# Substitutions in a nanobody against molybdopterin converting factor

The target was molybdopterin converting factor from Acidiplasma: MKINVRYFASIRDITGRDEECIEINSDDINELKTILFKKYPELLDRRQIFFAVNEEYYNGQRLKDSDNIAVFPQVSGG

The starting nanobody, numbered sequentially along its chain: EVQLVESGGGVVQPGRSLRLSCAASGFTSEYYVDHWVRQAPGKGLEWIGNISPRGIIDYNPSLKSLVTISRDDSTNTLYLQMNSLRAEDTAIYYCARSIFGGNFFLGPLDADSWGKGTLVTVSS

The predicted pose of the binder on its target:
């Protein structure tokens, strides 16, 4: 399936892009994470990053083809 | 299949220190975050802190002065050092493991694998 990924704030500095389409073989977000961490290993240098599915509350449901994933940093204050 | 086994629990007097261990095996990913979590009798789960794949440690602000998290990668062992223990620190202590990157809405307790816990009793 194909997943649309968008990068926000300091995540864009690491990836060098605002968004991309990533193909995965399962409905598991952990597969998507693994692909991203292999492609952009500097993401792991952060204390925490976050994922949101389809700009809404994500509570562990399986991914669907053409889902939209947002990736953004842990932000404090401000 | 990931296995997490806590040890080092027991009965300890107030004011003493205790170090807990969590032995990890069966890993399938190099992108782990390791967590310590506790549950006092009749209470919900309380997150203590975690350590990222790069060794960055984050603590629950209310517990930060009382605990130290460390990890020995050569033995795949996670540690929780607890100091100046009080009766309210009596709890079952769990280690947990997840792949890096949190669910924005569920917070740090969204872990993929959990140990069975080790009981710490702080009593005179």
């Amino acid at each position: 399936m194909k997943i649309n990924v968008r990068y926000f704030a300091s995540i864009r500095d690491i990836t060098g892009r605002d968004e991309e389409c990533i193909e995965i073989n399962s409905d598991d977000i952990n597969e998507l994470k693994t692909i991203l961490f292999k492609k952009y290993p500097e993401l792991l240098d952060r204390r925490q990053i976050f994922f949101a599915v389809n700009e809404e509350y994500y509570n562990g449901q399986r991914l669907k083809d053409s889902d939209n994933i947002a990736v953004f940093p842990q932000v404090s204050g401000g | 299949e990931v296995q997490l086994v806590e040890s080092g629990g027991g009965v300890v007097q107030p004011g003493r220190s205790l170090r807990l261990s969590c032995a990890a095996s069966g890993f399938t990913s190099e992108y782990y975050v390791d967590h310590w979590v506790r549950q006092a009798p009749g209470k919900g789960l309380e997150w203590i802190g975690n350590i990222s794949p790069r060794g960055i440690i984050d603590y629950n602000p209310s517990l930060k002065s009382l605990v130290t998290i460390s990890r020995d990668d050569s033995t795949n062992t996670l540690y929780l050092q607890m100091n100046s223990l009080r009766a309210e620190d009596t709890a079952i202590y769990y280690c947990a493991r997840s792949i890096f990157g949190g669910n924005f809405f569920l917070g740090p307790l969204d872990a993929d694998s959990w140990g069975k816990g080790t009981l710490v009793t702080v009593s005179s």

Every structure and effect on binding described here was computed by a predictive model, not measured.

Round 1. F100Q replaced a phenylalanine in the binder's CDR3 loop that rested against target residues F37, L44, R47, Q48 and I49. The substitution was expected to weaken the complex severely, and the starting design remained the current lead. No reliable binding pose emerged, probably because a polar amide is a poor replacement for a ring on this partly hydrophobic patch.

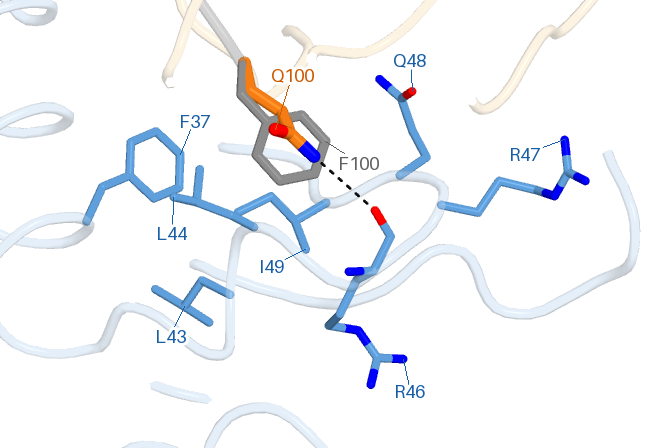
F100Q beside target F37, L44 and I49, with the old side chain gray, the new one orange and target residues blue. Throughout, dashed lines are the polar contacts of just the one model drawn; the text goes by what most predictions agree on, which may be fewer bonds.

Round 2. I56Q+F104W changed a CDR2 residue touching target R47 and a CDR3 residue that met target F50 and F72 and shared a backbone hydrogen bond with F51. Predicted binding was roughly preserved, and the pair was not kept. Q56 only grazed target D45, R46 and R47, while W104 lay against target F50 and Y57, suggesting room for a larger ring.

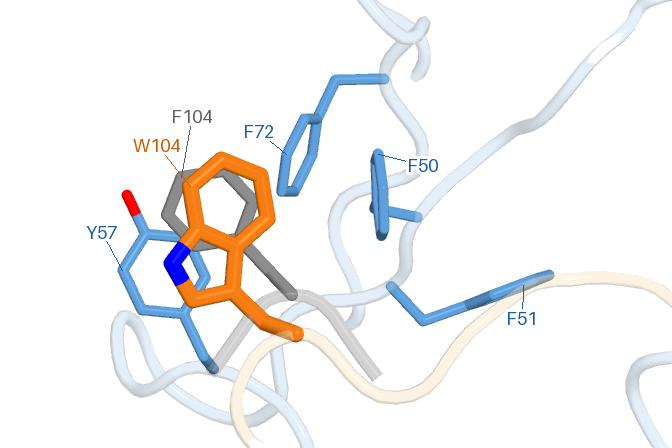
F104W with target F50, F51, Y57 and F72.

Round 3. Y31I+F100R altered the CDR1 tyrosine lying on target helix residues T34, F37, K38 and L44, along with the ring from round 1. The modelled interaction suffered badly, leaving no dependable pose. A charge on the target's F37/L44 patch was a plausible cause, though neither change was tested alone.

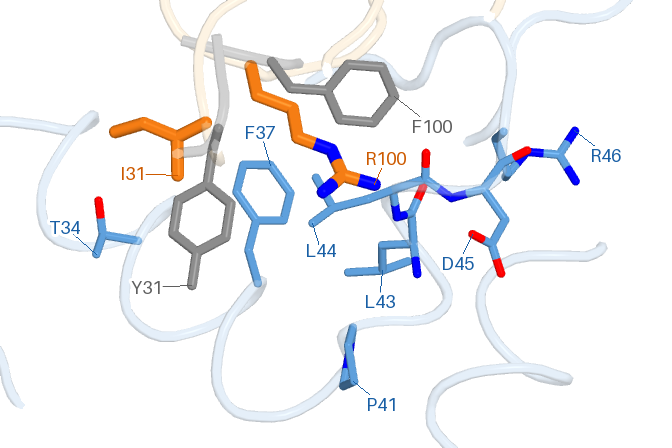
Y31I+F100R overlaid on the earlier pose, near target T34, F37 and L44.

Round 4. I56N+G101L changed the isoleucine on target R47 and a CDR3 glycine whose backbone hydrogen-bonded to target K33. The pair produced much weaker predicted binding. The nanobody could not be placed with confidence, perhaps because leucine crowded a spot where the loop ran close to the target.

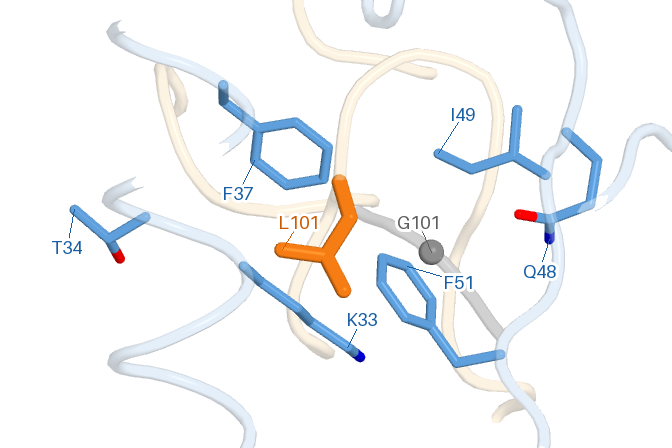
G101L overlaid on the earlier pose, near target K33, F37 and I49.

Round 5. Y31S+F105L removed two rings, one on the target helix and one in CDR3 against target E56 and Y57. This was expected to weaken the complex greatly, and no clear pose formed. Serine may have been too small to cover the helix, but its share of the loss was not isolated.

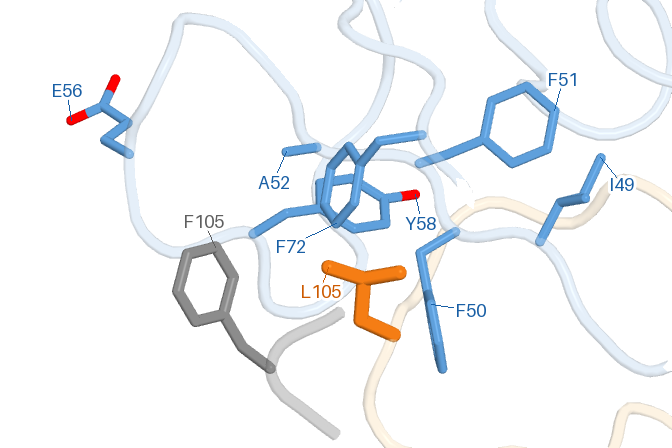
F105L overlaid on the earlier pose, near target F50, A52 and E56.

Round 6. G101W put the largest side chain on the glycine bonded to target K33. Predicted binding diminished sharply, with no trustworthy pose. The loop probably needed glycine's small size or its unusual backbone freedom.

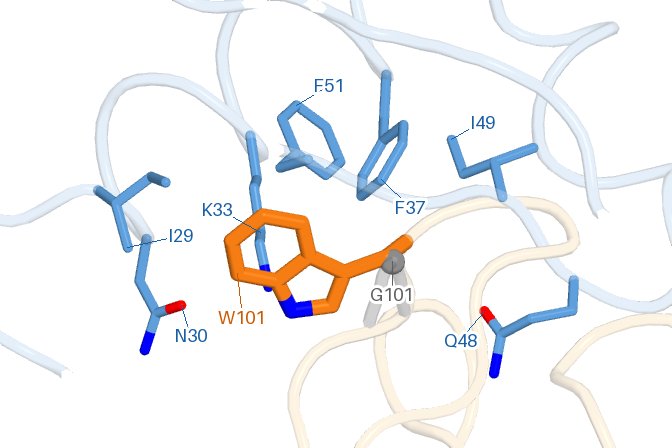
G101W overlaid on the earlier pose, near target N30, K33 and F37.

Round 7. S52T+D110Y changed a CDR2 and a CDR3 residue, neither in steady contact with the target. The modelled interaction benefited, and this variant became the current lead. T52 brushed target R47, and Y110 settled against target Q61. The tyrosine may have added useful contact surface, but the gain belonged to the pair.

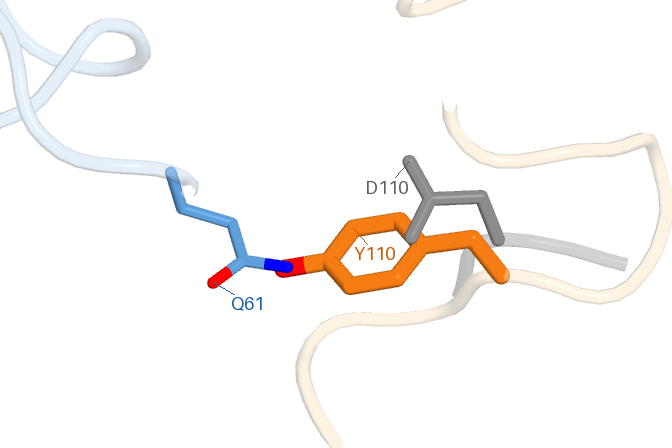
D110Y with target Q61.

Round 8. D58N+N103D neutralized a CDR2 aspartate that now formed a salt bridge with target R47, and charged a CDR3 residue that skimmed target I29 and F51. The result was far weaker predicted binding and no reliable pose. Losing the ion pair or burying a new carboxylate could each have been responsible.

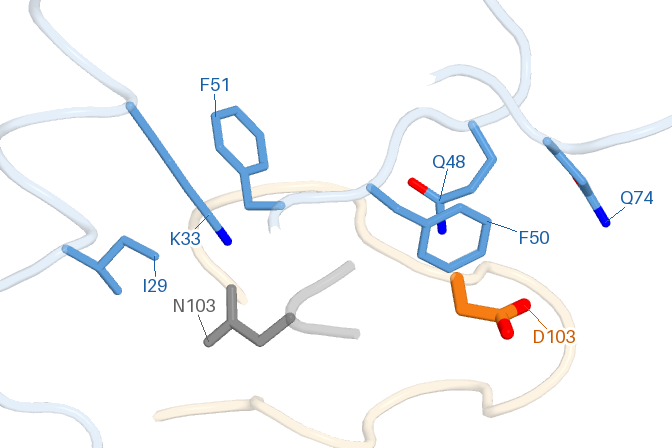
N103D overlaid on the earlier pose, near target I29, F50 and F51.

Round 9. I57Y+D58W replaced two CDR2 residues holding target R47, the first through a backbone hydrogen bond and the second through the salt bridge. The pair was expected to destabilize the complex heavily, and the binder's position became uncertain. As in round 8, R47 lost its acidic partner, and two bulky rings may also have crowded the site.

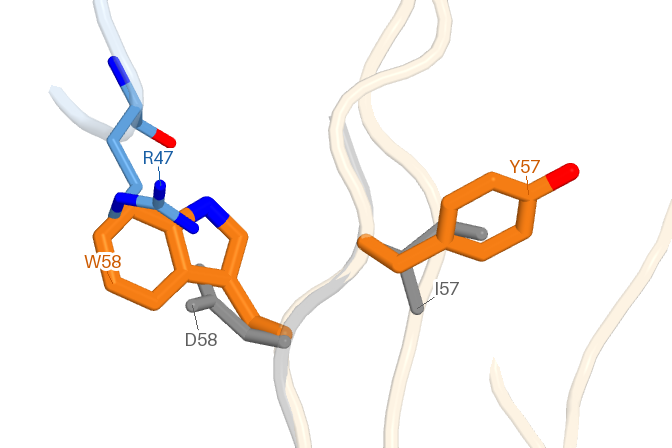
I57Y+D58W overlaid on the earlier pose, near target R47.

Round 10. Y31G+F104Y stripped away the side chain covering the target helix and added a hydroxyl to the ring on target F50, A52 and F72. Computed binding fell steeply, without a credible pose. Lost helix coverage would fit round 5, although a hydroxyl among nonpolar neighbors could also have been costly.

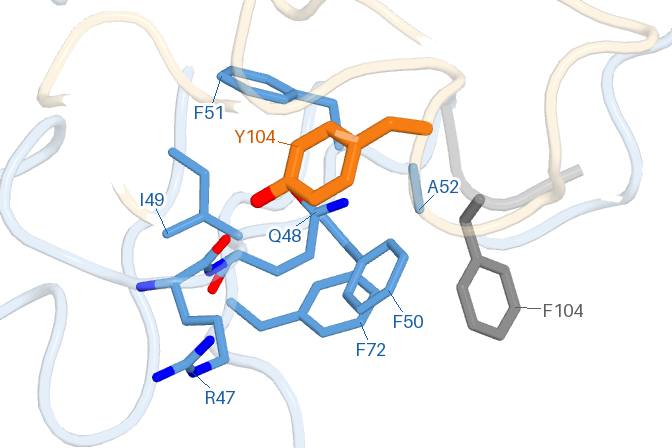
F104Y overlaid on the earlier pose, near target F50, A52 and F72.

Round 11. P53H replaced a CDR2 proline that only just reached target L44. The predicted interaction suffered greatly, and no convincing pose remained. So slight a contact did not explain the loss. Proline may have shaped the loop, or histidine may not have fitted.

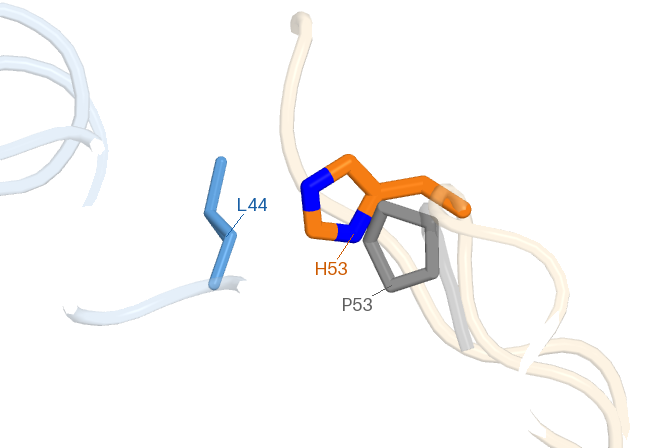
P53H overlaid on the earlier pose, near target L44.

Round 12. Y31I+F105Q changed the tyrosine on the target helix and the ring now touching target A52, E56 and Y57. Together they produced essentially unaltered predicted binding, so the current lead stayed. I31 kept target F37 and L44, suggesting that a smaller hydrophobic residue could do part of tyrosine's job. Q105 met target A52, V53 and Y58 and hydrogen-bonded to the V53 backbone. Binder I99 and F100 also gained contacts with target F37 and R46, respectively.

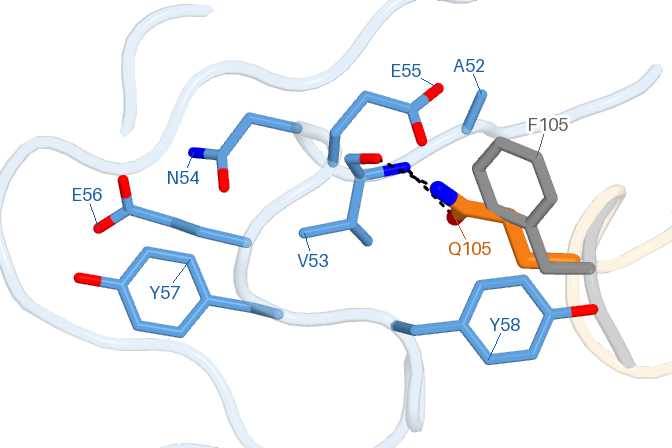
F105Q with target A52, V53, E56, Y57 and Y58.

Round 13. F100L+L106D exchanged the ring on the target's F37/L44 patch for leucine and put an acid where CDR3 touched target Q61. The pair was expected to weaken the complex and was dropped. L100 held target F37 and L44 but lost R47, Q48 and I49, while D106 had no stable partner. The binder shifted, gaining contacts through I99 and Y110 but losing backbone hydrogen bonds to target Q48 and F51. Leucine seemed to offer suitable chemistry with too little reach, though D106 may have contributed.

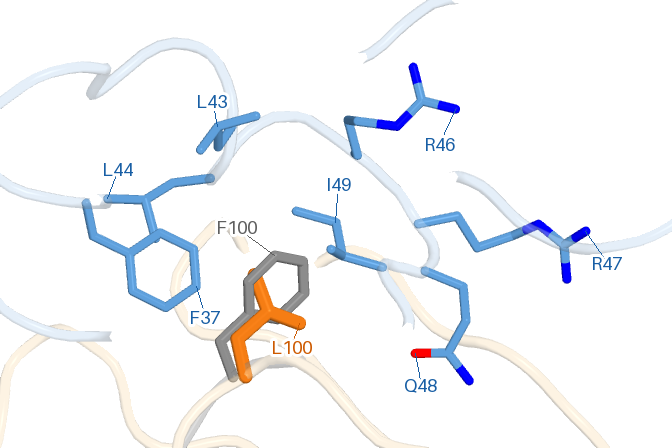
F100L with target F37, L44, R47, Q48 and I49.

Round 14. G101L, this time alone, replaced the glycine bonded to target K33. Predicted binding was greatly diminished, with no settled pose. Leucine was therefore enough to account for round 4 and, like tryptophan, probably crowded or distorted the loop.

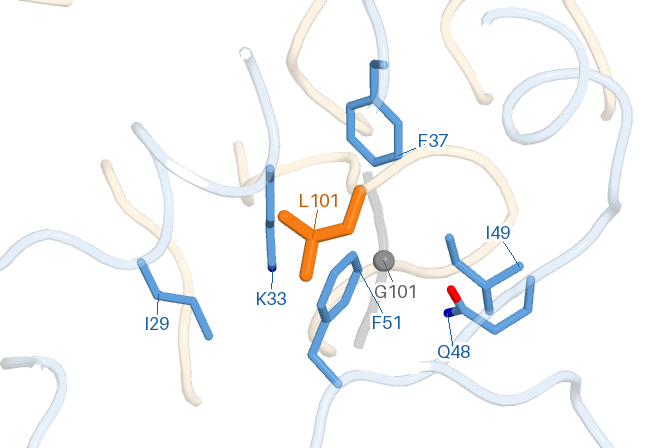
G101L overlaid on the earlier pose, near target K33, Q48 and F51.

Round 15. F105Q alone replaced the ring on target A52, E56 and Y57. The modelled interaction benefited, and the variant became the current lead. Q105 made no lasting target contact, so direct contacts did not explain the gain; a polar residue may have let CDR3 settle differently. Comparison with round 12 suggested that Y31I had cancelled this benefit.

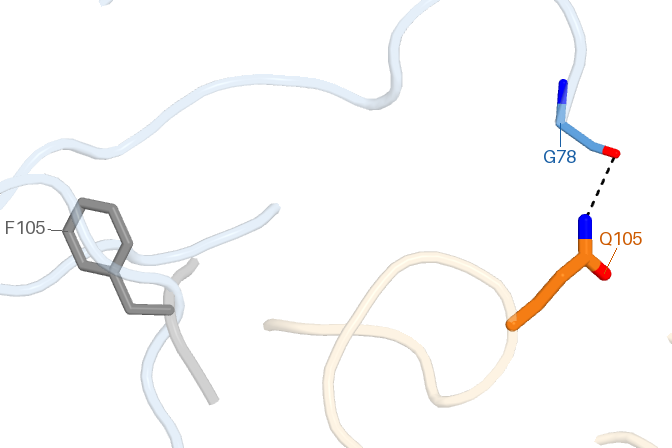
F105Q near target G78, with the old binder overlaid on the new pose.

Round 16. V33E+L106F changed a CDR1 and a CDR3 residue, both without steady target contacts in the current lead. The pair produced tighter predicted binding and was kept. E33 still had no regular partner, whereas F106 reached target Q74. The larger ring may have helped, but an indirect effect of E33 could not be excluded.

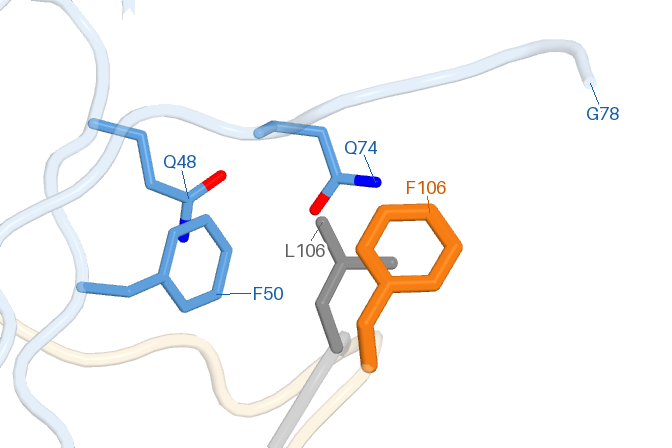
L106F with target Q48, F50, Q74 and G78.

The best design overall carried V33E+S52T+F105Q+L106F+D110Y, had a confidently modelled interface and was predicted to bind far better than the start: EVQLVESGGGVVQPGRSLRLSCAASGFTSEYYEDHWVRQAPGKGLEWIGNITPRGIIDYNPSLKSLVTISRDDSTNTLYLQMNSLRAEDTAIYYCARSIFGGNFQFGPLYADSWGKGTLVTVSS

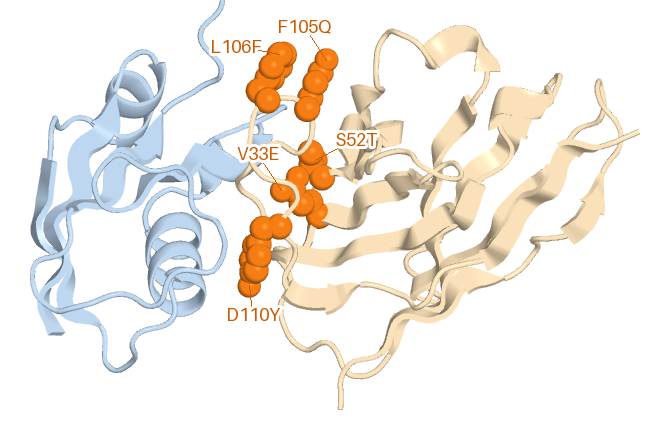
The final complex, with the target pale blue, the binder pale orange and side chains that differ from the start as orange spheres.

The predictions favored a binder that covered the target's F37/L44 patch with phenylalanine at position 100 and a large side chain, preferably tyrosine, at 31. Binder I99 lay alongside on target N30, K33 and F37, and glycine was preferred at 101. In CDR2, the favored design kept P53 and matched charges, with binder D58 facing target R47 and binder R54 facing target D45.

The later part of CDR3 allowed more change. There the predictions favored polar glutamine at 105 and, each as part of a pair, aromatic residues at 106 and 110, which ended up on target Q74 and on target Y58, N59 and G60, respectively. They argued against polar residues at 100, bulk at 101 and histidine at 53. On the less direct evidence of paired substitutions, they also discouraged very small residues at 31 and losing the acid at 58.